# Mutations in a nanobody modelled against a YbgC/FadM family thioesterase

The target was a YbgC/FadM family acyl-CoA thioesterase from Pseudomonadota.

Target sequence: MPIRVYYEDTDLSGVVYHANYLRFMERARTEFFRLAGVTKMADLESEEPTAWAIREVRASYLKPARVDDTLTVKTTLVAISGARIEAVQKIYAGDNLLMEGWIQACIITLKGQPRRLPQSLRDLLTPFLVETDT

Starting nanobody, numbered sequentially: QVQLQESGGGLVQPGGSLRLSCAASGDISSLDAMGWYRQSPGKQRELVATISSNNFILHVYSVKGRFTISRENAKNAWYLQMNSLKPEDTGVYYCHARDKSGGESWGQGTQVTVSS

Nothing was measured in a laboratory: every structure was computed, and every effect was judged from a predicted interface.

## CDR contacts with target R34 and L35

The first design carried T50I in the binder's CDR2, where threonine lay against L35 in a target helix. The predicted effect was positive. Isoleucine met the same leucine, and replacing a hydroxyl with hydrocarbon probably suited this nonpolar neighbour while preserving threonine's branched shape. The mutant became the working design.

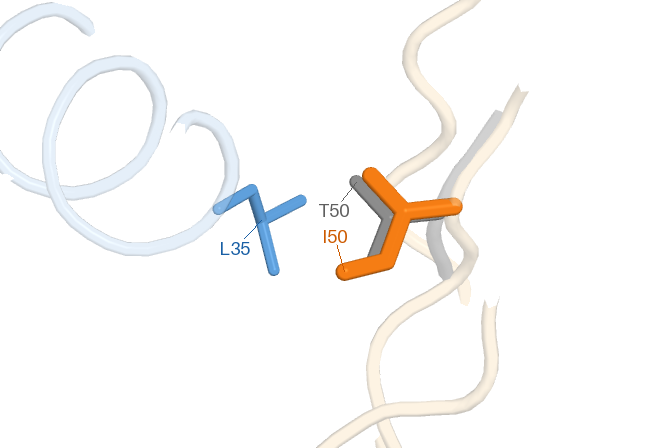
T50I is shown beside target L35, with the old side chain gray, the new one orange and target residues blue. Each close-up shows one of several predicted models, with close polar atoms joined by dashes; the text follows the consensus of the predictions, so the two can differ.

S52G and R98Y were next applied together. Binder S52 in CDR2 rested on target L35, while R98 in CDR3 hydrogen-bonded to the backbone of target R34. The pair had a strongly negative predicted effect and gave no reliable binding pose. Added flexibility from glycine or the loss of the arginine's bond could have contributed.

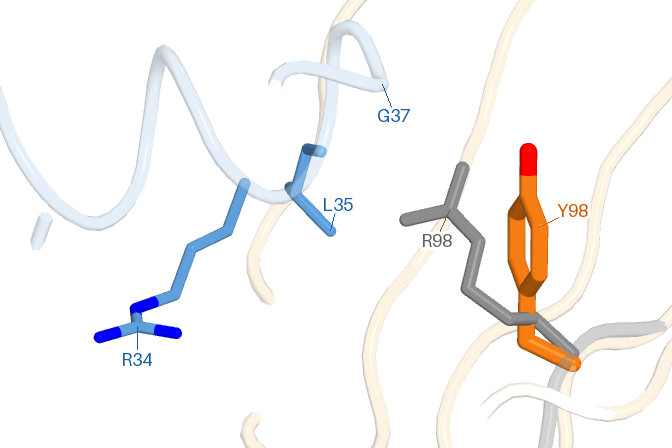
R98Y is overlaid on the earlier pose, near target R34, L35 and G37.

A33Y enlarged a CDR1 alanine that only grazed target L35. Its predicted effect was negative. The tyrosine made fuller contact with L35, but binder R98 lost its hydrogen bond to the target backbone, suggesting that the ring gained its place at the arginine's expense.

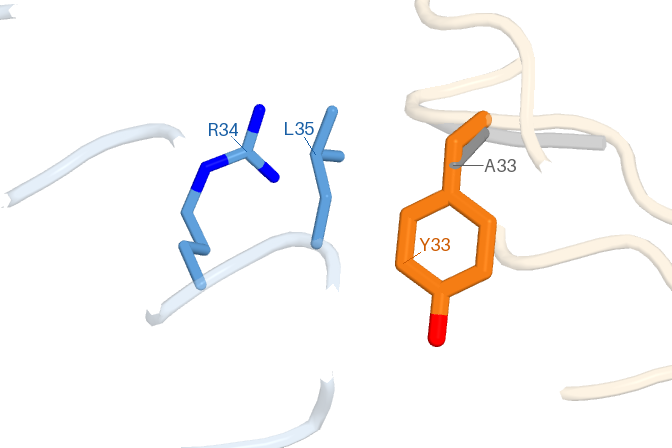
A33Y is shown with target R34 and L35.

I50F with R98K replaced the isoleucine against target L35 and the arginine bonded to target R34. The predicted effect was large and negative, and the binder could not be placed with confidence. A phenyl ring may have been too bulky at position 50, although the lysine's share was not isolated.

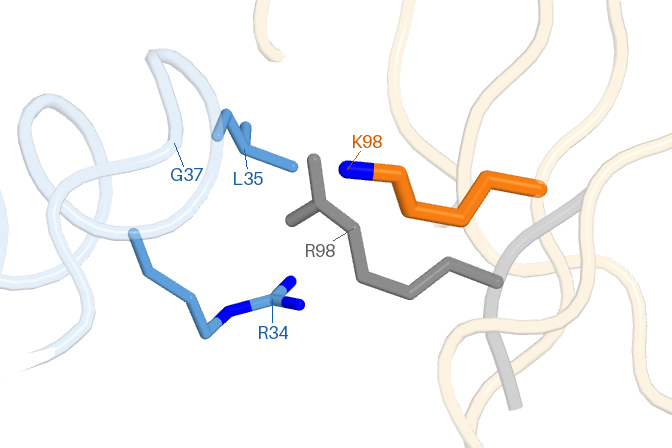
R98K is shown near target R34, L35 and G37.

Another design paired F56V with R98H, again replacing the backbone-bonded arginine. Binder F56 in CDR2 spanned target M1, E31, F32 and L35. Here the predicted effect was negative. Valine no longer reached F32 and histidine found no stable partner, so either loss could have been responsible.

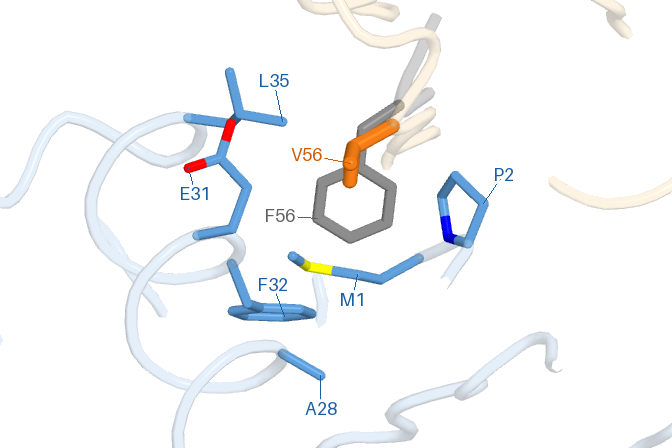
F56V is shown among target M1, A28, E31, F32 and L35.

I50E and R98L again altered the residues facing target L35 and R34. A strongly negative predicted effect followed, with no dependable pose. A carboxylate beside a leucine is probably costly, and a leucine side chain cannot donate the bond that arginine made. The working design still carried only T50I.

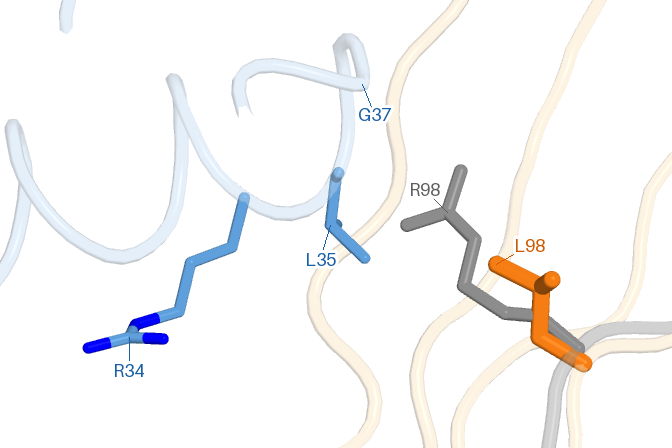
R98L is overlaid on the earlier pose, near target R34, L35 and G37.

## CDR2 and the surface around target E31 and F32

F56Y, combined with R98K, added a hydroxyl to the ring covering target M1, E31, F32 and L35 and replaced the arginine bonded to target R34. The predicted effect was positive, and both mutations entered the working design. Tyrosine kept the phenylalanine's contacts, whereas lysine had no lasting contact with the target. The arginine's bond was therefore dispensable here, and moving a positive charge away from target R34 may have helped. The contacts did not reveal which mutation supplied the gain.

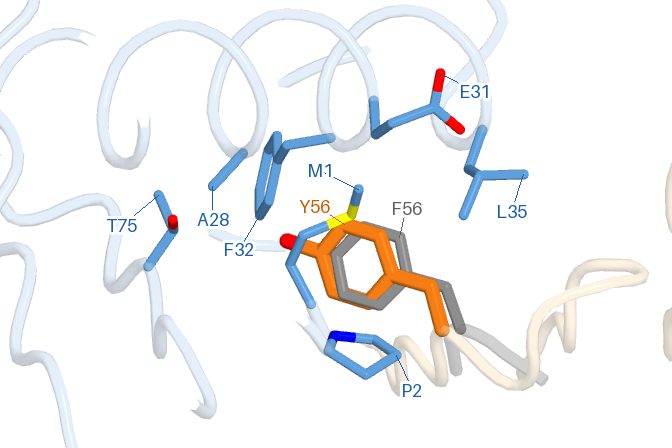
F56Y is shown among target M1, A28, E31, F32 and L35.

N54R and Y56L changed two CDR2 residues: an asparagine that brushed target M1 and P2, and the tyrosine spanning M1, E31, F32 and L35. Their predicted effect was strongly negative. Arginine formed a salt bridge with target E31, but leucine lost touch with F32. The new charge pair apparently could not make up for the missing ring.

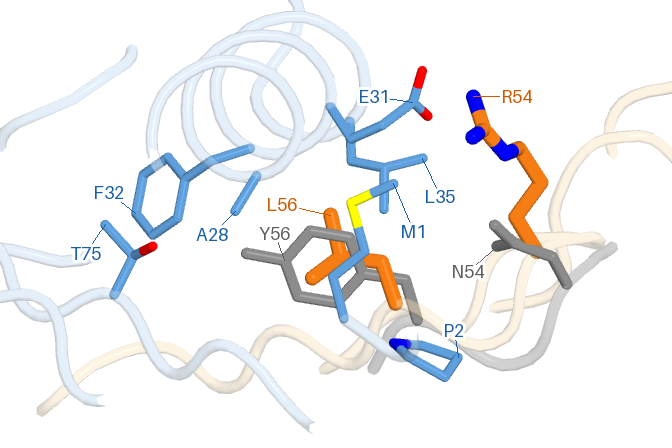
Y56L and N54R are shown with target M1, P2, E31, F32 and L35.

D32S with I50L replaced the CDR1 aspartate that formed a salt bridge with target R34 and reshaped the side chain against target L35. The predicted effect was heavily negative, leaving the pose uncertain. Serine cannot supply the aspartate's charge, which is a plausible cause, though the leucine may also have mattered.

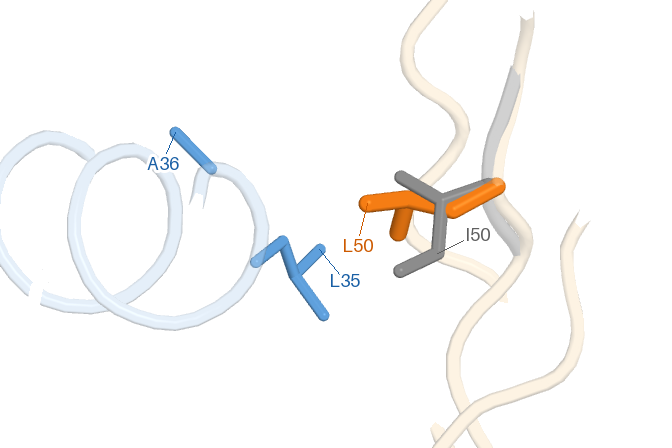
I50L is overlaid on the earlier pose, beside target L35 and A36.

I50L was then paired with Y56L, changing the isoleucine on target L35 and the ring that reached from M1 to F32. This too had a large negative predicted effect. Binder L50 still touched L35, and binder L58 gained contact with target A36, but L56 again fell short of F32. That recurring loss suggested that a merely hydrophobic side chain was not enough at position 56.

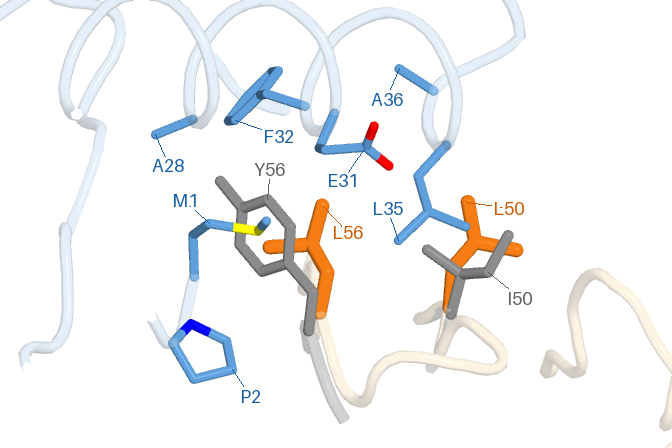
Y56L and I50L are shown with target M1, E31, F32, L35 and A36.

S52L alone enlarged the serine resting on target L35. The predicted effect was strongly negative, and no trustworthy pose emerged. Despite the nonpolar neighbour, there was probably too little room for leucine, or the serine's hydroxyl helped to shape the loop.

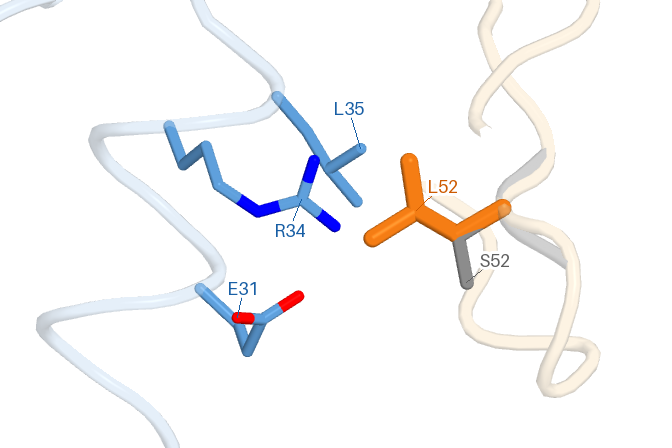
S52L is overlaid on the earlier pose, near target E31, R34 and L35.

A33Y and N54Y put tyrosines at two sites of marginal contact, the first near target L35 and the second near target M1 and P2. Together they had a positive predicted effect, and both joined the working design. Binder Y33 lay against L35, while Y54 covered M1, P2 and E31 and hydrogen-bonded to E31. Binder Y56 also gained a hydrogen bond to the backbone of target A28.

A33Y had been unfavorable on its own, when it cost R98 a bond, but with K98 there was no such bond to lose. Either that change of context made Y33 useful or Y54 outweighed its cost.

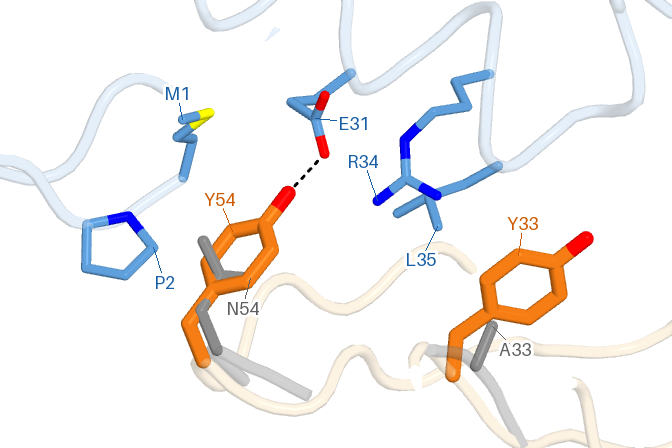
N54Y and A33Y are shown with target M1, P2, E31, R34 and L35.

N55M with Y56V replaced a CDR2 asparagine that skimmed target P2 and the tyrosine now engaging both target F32 and A28. The predicted effect was sharply negative. Methionine came no closer to a full contact with P2, valine lost F32 and the A28 bond, and binder Y54 slipped off P2. The ring at position 56 may thus have supported its neighbour as well.

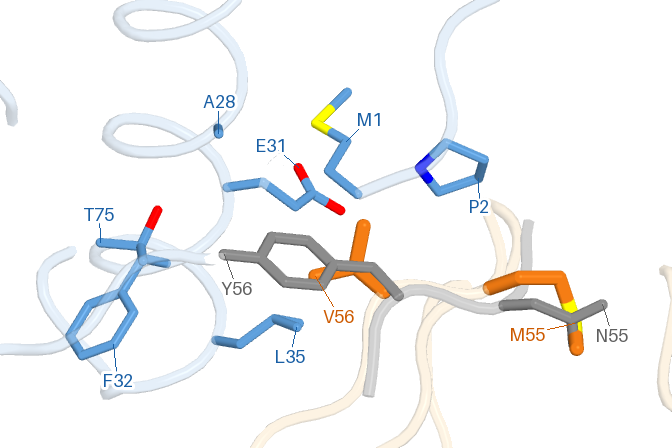
Y56V and N55M are shown with target M1, P2, A28, E31, F32 and L35.

I50T restored the original threonine in place of the isoleucine on target L35, while Y56V removed the ring on F32. For this pair the predicted effect was large and negative, with no reliable placement of the binder. The result agreed with the earlier preferences at both positions, without separating them.

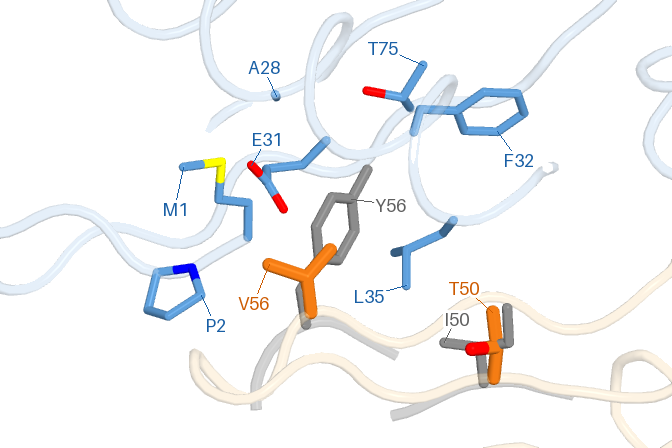
Y56V and I50T are shown with target M1, A28, E31, F32 and L35.

N55L and Y56L put leucines in place of the asparagine near target P2 and the tyrosine bonded to target A28. The predicted effect was again strongly negative, and the pose was unresolved. Loss of the tyrosine was the likelier cause, since every design containing L56 had fared poorly.

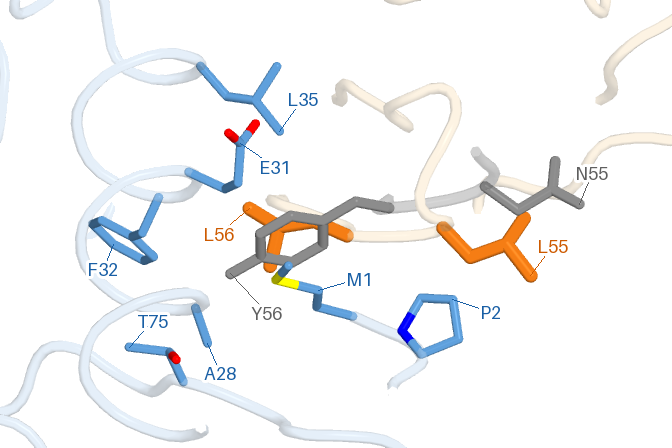
Y56L and N55L are shown with target M1, P2, A28, E31, F32 and L35.

Y54R with Y56I replaced both CDR2 tyrosines, which shared target M1 and E31 and hydrogen-bonded to E31 and A28, respectively. A large negative predicted effect resulted, without a credible pose. Arginine could in principle pair with E31, but neither replacement offered the flat surface that probably suited this patch.

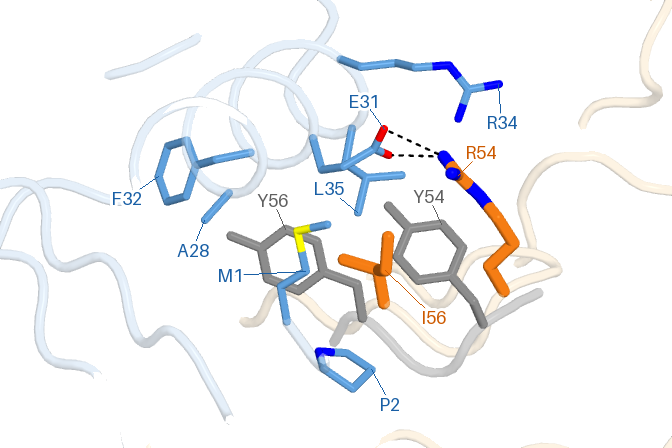
Y56I and Y54R are shown with target M1, P2, A28, E31, F32 and L35.

Y56N changed only the tyrosine that touched target M1, E31, F32 and L35 and bonded to A28. Its predicted effect was strongly negative. Asparagine retained just M1 and L35. In addition, binder Y54 lost target M1 and P2, and framework Y61 lost target F128. This single mutation showed the importance of Y56 directly, and the wider losses suggested that the ring set the seating of the whole binder.

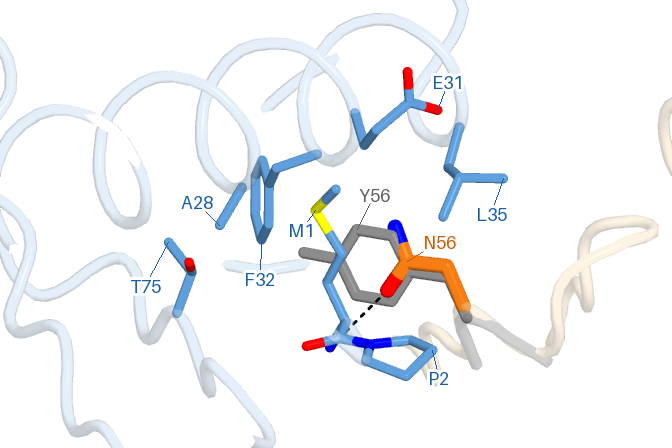
Y56N is shown among target M1, A28, E31, F32 and L35.

## The patch between target F32 and F128

L58V shortened a CDR2 leucine that touched target F32, L35 and F128. The predicted effect was negative and large. Valine kept the same partners, but binder Y56 lost its hydrogen bond to target A28. A shorter side chain may have filled the space less well and shifted the nearby ring, although the contacts only partly explained so large an effect.

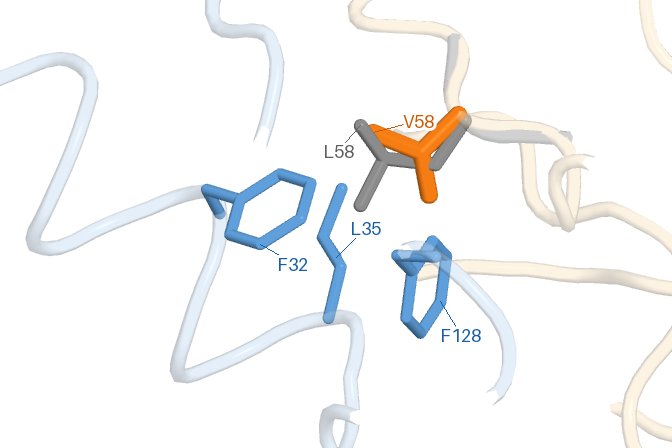
L58V is shown with target F32, L35 and F128.

## The interface as a whole

The best design overall carried A33Y, T50I, N54Y, F56Y and R98K. Its modelled interface was confident, and the combined predicted effect relative to the starting nanobody was strongly positive.

Final sequence: QVQLQESGGGLVQPGGSLRLSCAASGDISSLDYMGWYRQSPGKQRELVAIISSYNYILHVYSVKGRFTISRENAKNAWYLQMNSLKPEDTGVYYCHAKDKSGGESWGQGTQVTVSS

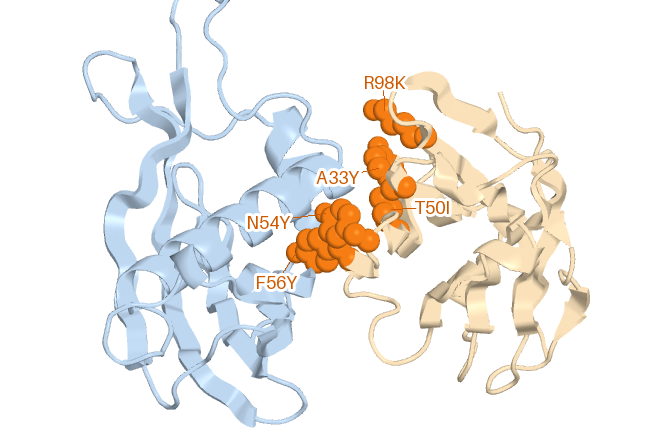
The final complex is shown with the target pale blue, the binder pale orange and side chains that differ from the start as orange spheres.

The predictions favored a binder that surrounded target L35 with closely fitted side chains: isoleucine at position 50, a small serine at 52 and leucine at 58, which also reached target F32 and F128. They favored an aromatic residue at 56, with tyrosine able to touch F32 and bond to the A28 backbone. Tyrosine at 54 covered target M1, P2 and E31, though its benefit was seen only together with Y33.

At the margins, binder D32 kept its salt bridge to target R34, while position 98 needed no direct contact. Framework L47, V60 and Y61 covered the target stretch from P127 to E131, with Y61 making a backbone hydrogen bond to P127, but these positions were never varied.

The predictions argued against non-aromatic residues at 56, leucine at 52 and valine at 58. Bulky or charged residues at 50 and loss of the charge at 32 also fared poorly, though only in paired mutations.